# Designing an antibody against a bacterial cupin domain

The target is an (S)-ureidoglycine aminohydrolase cupin domain-containing protein from Actinomycetes.

Target sequence: MTDHLLAPNAVLQGADVALADNPLAPEDVVAGSPRSGIVSLAAVGDTEVGVWELGVGVVQDTEVDEAFVVLSGEATVDFADGTPSLELRAGSIGRLAAGARTTWTVRETLRKVYVA

Starting antibody Fv, numbered sequentially along each chain: VH: QVQLQESGPGLVKPSETLSLTCTVSGGSDDNIIIIDGWIRQPPGKGLEWIGSIVNSDLYMYNPSLKSRVTISVDTSKNQFSLKMNSMTAADTAVYYCARREVSKRFQRSDRNRNNKFYWGQGTLVTVSS VL: QSALTQPPSVSGAPGQRVAISCTGSSANTEGWGWVHWYQQLPRTAPKLLIYGADTRLSGVPDRFSGSQSGTSASLVITGLQPEDEADYFCQSTDKKEDMQVFGTGTKVTVL

Co-folded model of the target and the binder:
């Protein structure tokens, strides 16, 4: 039995959630020294709901299947396979396919709620 | 084969503004992240990073120089530029432009092909009254 | 204050092994990114040899190798050759100040 930060029939303000450090592999950092944070809030069925943050800089990653909502920040996500880039800002709702190889250019620290 | 060439004055009077341009030729891949930057080297001394720009969009500057440095881009001419205000004798150095190209199609088995690095030949800028 | 410290010089006879250390300042509690290594021959632009701590660029001889552990990195030249006489600089990102930093430089002399 695991206590979740977001209990049933409760609410959190995503902008105020404290995040645990999410160390980036140095080989994934292309530019700057962005810091990442993450926290799991709840399990809803087989999915995890959490908050993730990435600071200013450029990072490459391989994605998991997820949907997300951007709370704050500004970034561009480029795809290795030629898929058109995503331009993210507050209120953006997006989806990432498992195995997608991405490059994130973060211009303002980006915070998002994810469902994966 | 990307080539970089610095251009600008070799002599600057104290308190004046240095203006340098880097012209990039030979390359235009649409599956790369481009990082352009300026580095300087005082004669007989080490290298100092001045600042960089990622994809004409994200600017990063050496905090000790930020108050007097501006990097700009003219994508129509394949050029990027450095302006440095309030030059002093301590700013006498060889100034290099440099480009790093990072593949959006990175391959873990061939890390050399994920990154390409290019430097200009450098231009000496002397600050003298 | 950001600093990557290298020994000012190292020397060796042809065929010998030399090692160049690169140590990030302890004041930087946020750590350092991967260390890159540059060779600079007299009156030329720096040339990148090692990217991302240990990856040799194309055309760089096998006798050059790099490693990194924490705030310390090392460039090793085995089988030292006369043409290896040059200045060598490490370079990394200071994660606290969010800036690129070059090391103080090491002159390699071949005896």
């Amino acid at each position: 039995m695991t206590d979740h930060l977001l209990a049933p029939n409760a609410v959190l303000q995503g902008a105020d959630v404290a995040l645990a450090d999410n160390p980036l592999a140095p080989e994934d950092v292309v530019a700057g020294s962005p810091r990442s944070g993450i926290v799991s809030l709840a399990a809803v069925g087989d999915t995890e709901v959490g908050v993730w943050e990435l600071g200013v800089g450029v990072v490459q990653d391989t994605e998991v299947d997820e949907a997300f909502v951007v709370l704050s920040g500004e970034a561009t996500v480029d795809f290795a396979d030629g898929t058109p880039s995503l331009e993210l800002r507050a209120g953006s709702i997006g989806r990432l396919a498992a195995g997608a190889r991405t490059t994130w250019t973060v211009r303002e620290t980006l915070r998002k709620v994810y469902v994966a | 084969q990307v080539q970089l060439q610095e251009s600008g004055p070799g002599l600057v009077k104290p308190s004046e503004t240095l203006s340098l341009t880097c012209t990039v030729s030979g390359g235009s891949d649409d599956n790369i992240i481009i990082i352009d930057g300026w580095i300087r080297q005082p004669p007989g001394k080490g290298l100092e990073w001045i600042g960089s720009i990622v994809n004409s969009d994200l600017y990063m500057y050496n905090p000790s120089l930020k108050s007097r440095v501006t990097i700009s881009v003219d994508t129509s001419k394949n050029q990027f530029s450095l302006k440095m205000n309030s030059m002093t004798a301590a700013d006498t150095a060889v100034y290099y432009c440099a480009r790093r190209e990072v593949s959006k199609r990175f391959q873990r088995s061939d890390r050399n092909r994920n990154n390409k690095f290019y430097w200009g030949q450098g231009t000496l800028v002397t600050v003298s009254s | 204050q950001s600093a990557l410290t290298q020994p000012p010089s190292v020397s060796g006879a042809p065929g010998q092994r030399v090692a160049i250390s690169c140590t990030g300042s302890s004041a930087n509690t946020e750590g350092w990114g991967w260390v890159h290594w540059y060779q600079q021959l007299p009156r030329t632009a720096p040339k990148l040899l090692i990217y991302g701590a240990d990856t040799r660029l194309s055309g760089v001889p096998d006798r050059f190798s790099g490693s990194q552990s924490g705030t310390s990195a090392s460039l090793v030249i085995t089988g030292l050759q006369p043409e290896d006489e040059a200045d060598y600089f490490c370079q990394s990102t200071d994660k606290k100040e969010d800036m690129q930093v070059f090391g103080t430089g090491t002159k390699v002399t071949v005896l």

All structures and binding changes here are computer predictions, not lab measurements.

## The loop from Val30 to Ser33

Step 1. Once L:D98A is introduced, the binder is predicted to be neither tighter nor weaker. (H: and L: mark the heavy and light chains, and target residues have no prefix.) L:Asp98, in CDR-L3, hydrogen bonds to Ser33 and its backbone, while alanine only grazes it. Meanwhile, H:Leu58 gains packing against Thr105 and Arg107, and H:Met60 against Ala31. The hydrogen bonds may be worth little, or the new packing may offset their loss. The starting design remains the parent sequence, the one on which each step builds.

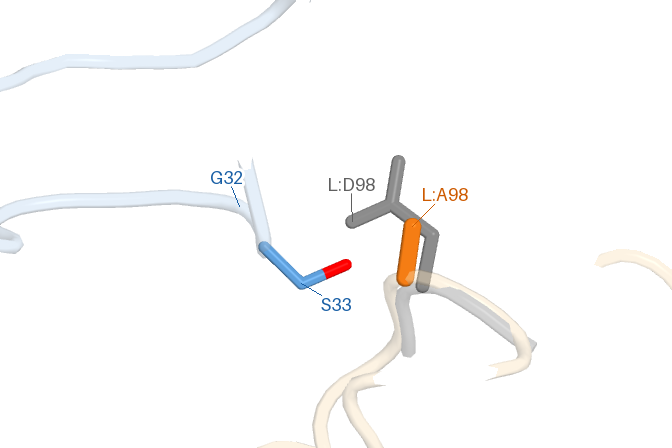
L:D98A beside Gly32 and Ser33, with the old side chain in gray, the new one in orange and target residues in blue. Only one of the repeated predictions is pictured each time, with dashes for its possible hydrogen bonds; the text follows the consensus of the predictions, so the two can differ.

Step 2. H:I35G, compared with the parent sequence, produces much looser predicted binding. H:Ile35, in CDR-H1, only brushes Val30 and Ala31, yet with glycine the binder has no reliable placement on the target. Such light contacts do not explain the loss. Isoleucine may support the antibody's own structure, which flexible glycine would do poorly. The mutation is dropped.

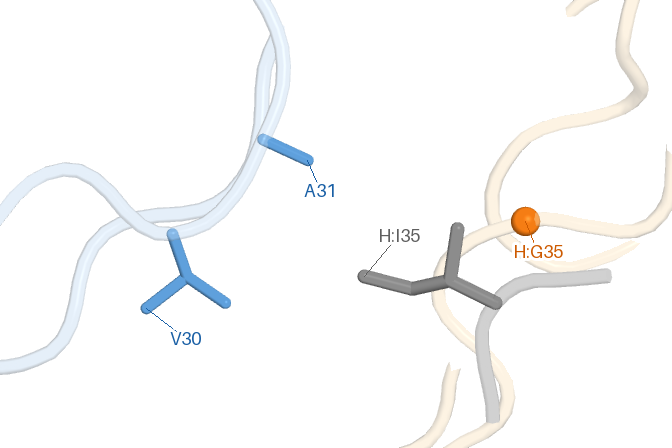
H:I35G near Val30 and Ala31.

## Thr103 and its neighbors

Step 3. The predicted affinity of the H:I33S variant comes out far behind the parent sequence. H:Ile33, also in CDR-H1, packs against Thr103 on a target strand. With serine, the position of the binder becomes uncertain. Threonine offers a methyl group for nonpolar packing, and small, polar serine probably cannot cover it as isoleucine does. Isoleucine stays.

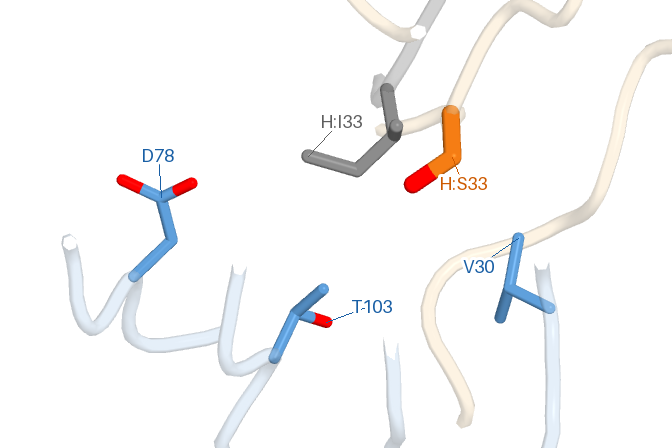
H:I33S with Val30, Asp78 and Thr103.

Step 4. Once H:M60Y, H:K104T, H:R105F and H:F106Q are introduced together, the binder is predicted to be weaker. In CDR-H2, H:Tyr60 packs on Gly32, which methionine only skimmed, but neighboring H:Val54 loses Val58. In CDR-H3, H:Lys104's salt bridge with Asp78 gives way to threonine packing on Thr103. H:Phe105 still rests on Ala80 but lacks arginine's hydrogen bond to its backbone.

H:Phe106 packs against Gln60, Asp61 and Arg101 and makes a backbone hydrogen bond to Arg101, whereas glutamine makes only glancing contacts. Losing a charge pair and an aromatic surface could both hurt, though the four effects cannot be separated. None is kept.

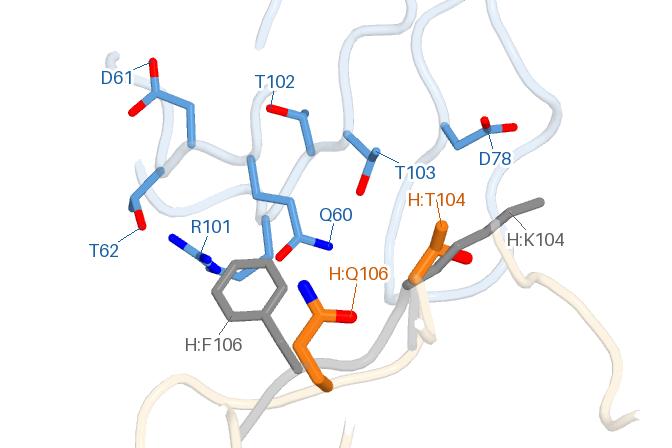
H:F106Q and H:K104T among Gln60, Asp61, Thr62, Asp78, Arg101, Thr102 and Thr103.

Step 5. H:I33Y produces much looser predicted binding than the parent sequence. In place of isoleucine's packing on Thr103, tyrosine yields no dependable model of the complex. Since a larger residue fares as badly as serine, the site seems to need isoleucine's compact, nonpolar shape. The parent sequence is unchanged.

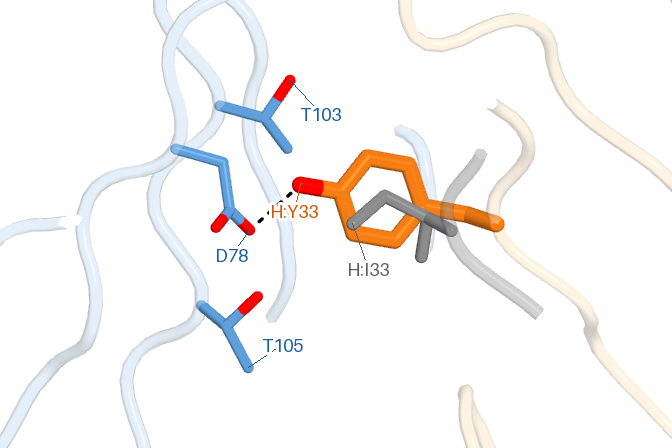
H:I33Y with Asp78, Thr103 and Thr105.

## The helix at Pro26 and the CDR-H2 contacts

Step 6. The predicted affinity of the L:W34L variant comes out far ahead of the parent sequence. Tryptophan at this framework position packs on Pro26 alone, while leucine packs on both Pro26 and Glu27. The smaller, more flexible side chain may sit better against this short helix. H:Leu58 and H:Met60 gain the same packing as in step 1, where it brought no net benefit, which points toward the local fit. This variant becomes the parent sequence.

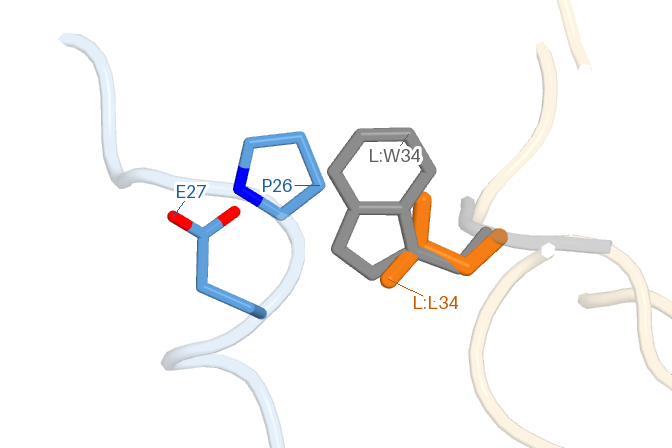
L:W34L beside Pro26 and Glu27.

Step 7. Once H:D57G, H:S103Y, L:L34V and L:D98W are introduced, the binder is predicted to be much weaker. Glycine removes the salt bridge between H:Asp57, in CDR-H2, and Arg107. H:Tyr103 lacks serine's backbone hydrogen bond to Gln60, and the shorter L:Val34 loses Glu27 and hardly reaches Pro26.

L:Trp98 trades hydrogen bonds with Ser33 for packing on Gly32, Ser33 and Val56. New hydrogen bonds also link H:Asn31 to the Ala80 backbone and H:Ser56 to Thr105. These gains apparently do not cover the losses, but no single mutation can be blamed. All four are discarded.

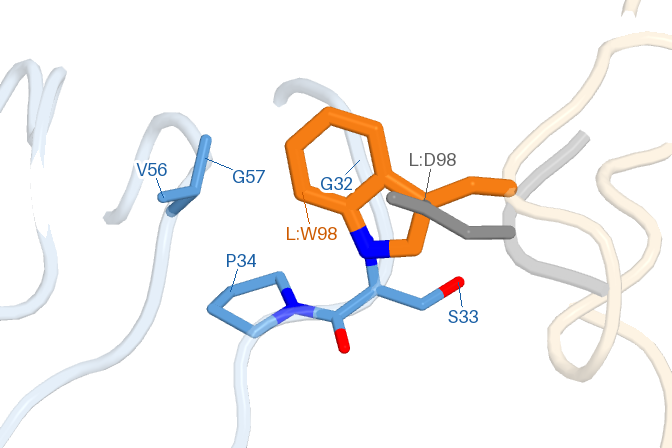
L:D98W with Gly32, Ser33, Pro34, Val56 and Gly57.

Step 8. H:V54H, set against the parent sequence, produces looser predicted binding. H:Val54 packs on Val58, a good nonpolar match. Histidine keeps that contact and reaches Ala31, which H:Met60 loses. H:Asn55 gains hydrogen bonds to Asp78 and Thr105, and H:Asn31 to the Ala80 backbone. The contacts alone do not explain the decline, though burying a polar ring between nonpolar residues may be costly. Valine stays.

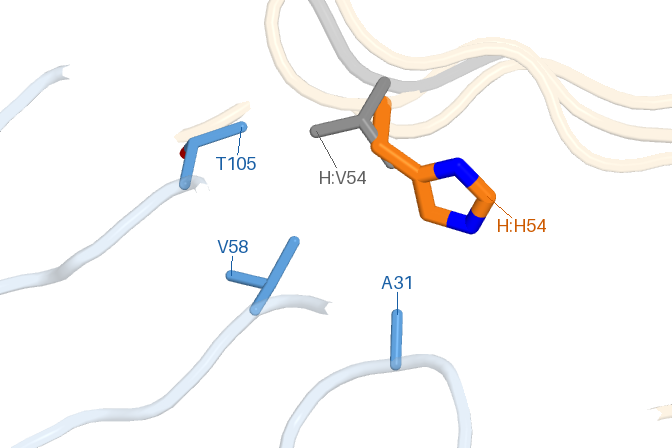
H:V54H with Ala31, Val58 and Thr105.

## Around Gln60 and Arg101

Step 9. The predicted affinity of the H:F106I variant comes out behind the parent sequence. Here phenylalanine packs on Gln60 and Arg101, with a backbone hydrogen bond to the latter. Isoleucine keeps only the Gln60 packing. Being hydrophobic seems insufficient, perhaps because it takes a broad, flat ring to span both residues. The mutation is not kept.

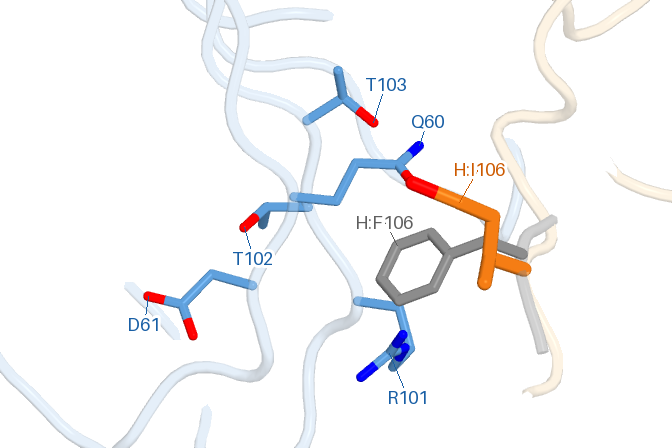
H:F106I among Gln60, Asp61, Arg101, Thr102 and Thr103.

Step 10. Once H:I33G, H:D57Y, H:S103K and L:D94G are introduced, the binder is predicted to be much weaker. In the parent sequence, H:Ile33 packs on Thr103, H:Asp57 pairs with Arg107, H:Ser103 bonds through its backbone to Gln60, and L:Asp94 grazes Ser33. The variant cannot be placed with confidence, so its contacts are unknown. Given steps 3 and 5, losing H:Ile33 could be enough, although the others may contribute. The set is dropped.

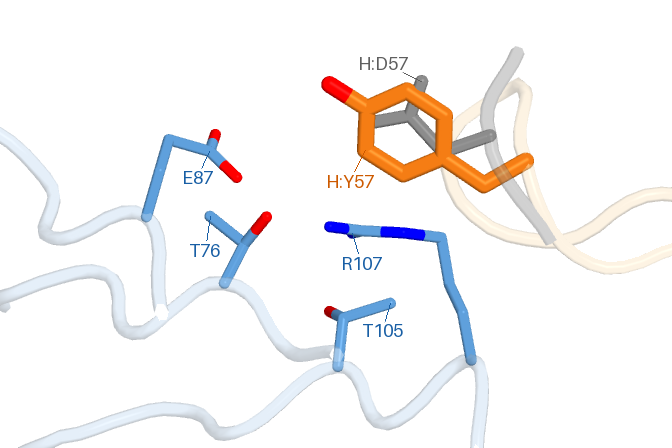
H:D57Y with Thr76, Glu87, Thr105 and Arg107.

Step 11. H:F106W produces tighter predicted binding than the parent sequence. Tryptophan retains phenylalanine's contacts with Gln60 and Arg101 and extends the packing to Asp61 and Thr102. It also hydrogen bonds to Thr103 and the Thr102 backbone. A larger ring system carrying an NH donor plausibly suits this polar patch. The gain comes despite the loss of H:Leu58's packing on Thr105 and H:Ser103's bond to Gln60. H:F106W joins L:W34L in the parent sequence.

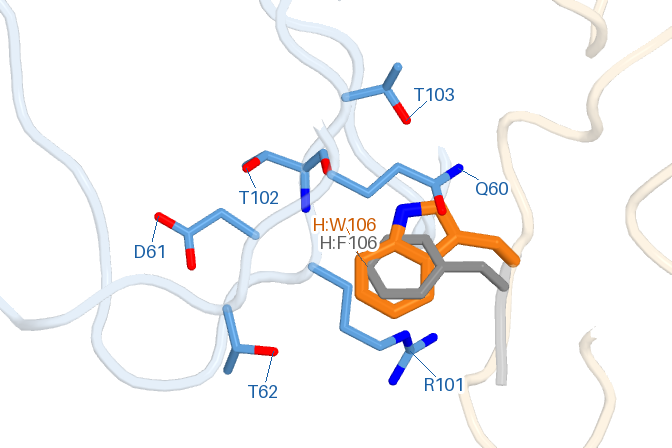
H:F106W among Gln60, Asp61, Thr62, Arg101, Thr102 and Thr103.

## CDR-H3 between Asp28 and Ala80

Step 12. The predicted affinity of the variant with H:R100M, H:R105N, H:N115R and L:G31A comes out ahead of the parent sequence. H:Met100 gives up arginine's hydrogen bond to the Val30 backbone. H:Arg115 packs on Val30 and hydrogen bonds to Gln60, where asparagine had no lasting contact. H:Asn105 packs on Ala80, which arginine only brushes in the parent sequence. Neither glycine nor alanine at L:31 touches the target consistently.

Elsewhere, H:Arg108 gains a hydrogen bond to Thr62 and H:Arg111 packs on Asp28, while L:Glu30 loses its salt bridge with Arg35. CDR-H3 appears better seated, but the credit belongs to the group. All four enter the parent sequence.

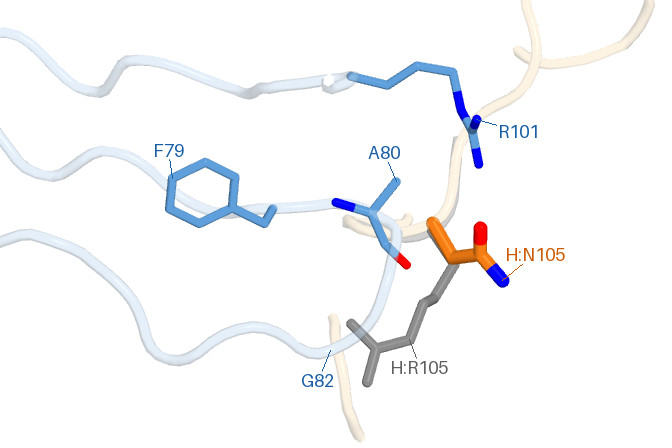
H:R105N with Phe79, Ala80, Gly82 and Arg101.

Step 13. Once H:V102D, H:W106M, H:R111S and L:L34F are introduced, the binder is predicted to be much weaker. H:Asp102 exchanges valine's packing on Val30 for a hydrogen bond to Gln60. H:Met106 loses tryptophan's whole network and merely skims Ala80. H:Ser111 gives up arginine's salt bridge with Asp28 and its hydrogen bonds to Gln60 and the Glu27 backbone. L:Phe34 keeps Pro26 but loses Glu27. H:Ile33 picks up Val30, and H:Asn105 leaves Ala80. With so many likely anchors disturbed, the cause cannot be narrowed down. None is carried forward.

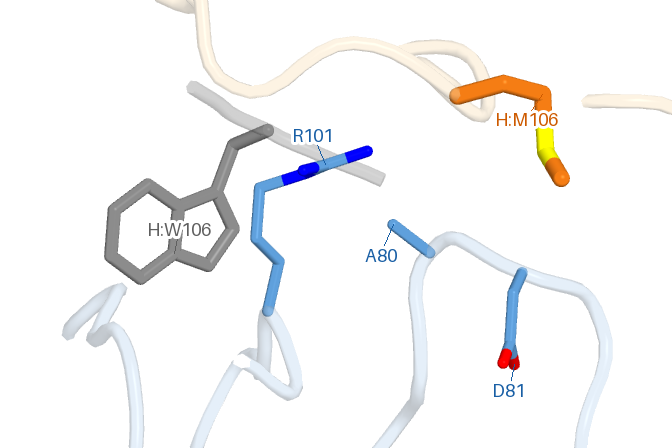
H:W106M with Ala80, Asp81 and Arg101, with the old binder superimposed on the new pose.

Step 14. H:N105W produces much looser predicted binding than the parent sequence. Tryptophan packs on Ala80 as asparagine does, but other CDR-H3 hydrogen bonds disappear: H:Trp106 to Thr103, H:Arg108 to Thr62 and H:Arg115 to Gln60. The bulky ring probably shifts the loop enough to misalign them. Asparagine stays.

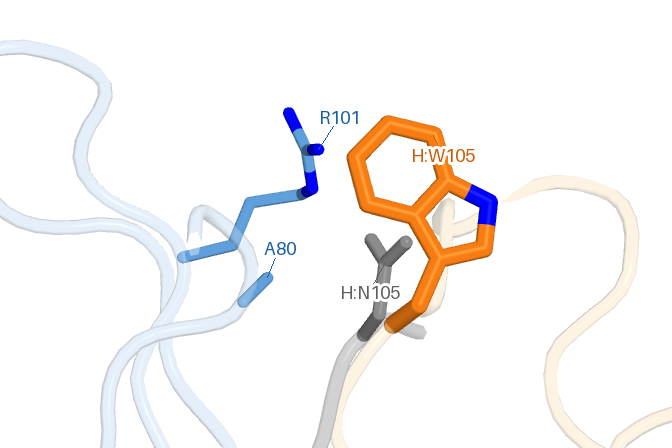
H:N105W beside Ala80 and Arg101.

## The whole interface

The best design is the one from step 12, carrying L:W34L, H:F106W, H:R100M, H:R105N, H:N115R and L:G31A. It is predicted to bind far better than the starting antibody, with a confidently modelled interface.

Final sequence: VH: QVQLQESGPGLVKPSETLSLTCTVSGGSDDNIIIIDGWIRQPPGKGLEWIGSIVNSDLYMYNPSLKSRVTISVDTSKNQFSLKMNSMTAADTAVYYCARMEVSKNWQRSDRNRNRKFYWGQGTLVTVSS VL: QSALTQPPSVSGAPGQRVAISCTGSSANTEAWGLVHWYQQLPRTAPKLLIYGADTRLSGVPDRFSGSQSGTSASLVITGLQPEDEADYFCQSTDKKEDMQVFGTGTKVTVL

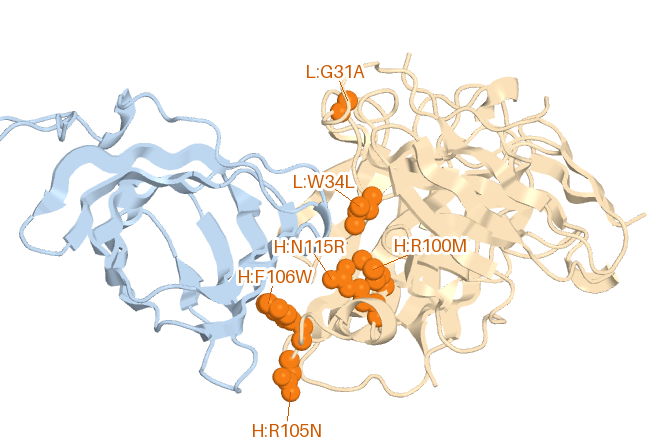
The final complex, with the target in pale blue, the binder in pale orange and side chains that differ from the start as orange spheres.

The predictions favor a large aromatic residue at H:106, with tryptophan the best of those tried, spanning Gln60, Asp61, Arg101 and Thr102. They favor medium-sized aliphatic residues elsewhere: leucine at L:34 against Pro26 and Glu27, isoleucine at H:33 against Thr103, and valine at H:54 against Val58. H:Ile35 is worth keeping despite its light contact.

The favored design also matches the target's charges, pairing H:Asp57 with Arg107, H:Lys104 with Asp78, and H:Arg108 and H:Arg111 with Asp28. H:Arg115 bridges Val30 and Gln60, and nonpolar H:Leu58 and H:Val102 cover Val56 and Val30. None of these is tested alone, so their individual value is less certain. L:98 tolerates alanine in the starting design.

The predictions argue against glycine at H:35, serine or tyrosine at H:33, histidine at H:54, tryptophan at H:105 or L:34, and giving up the aromatic ring at H:106.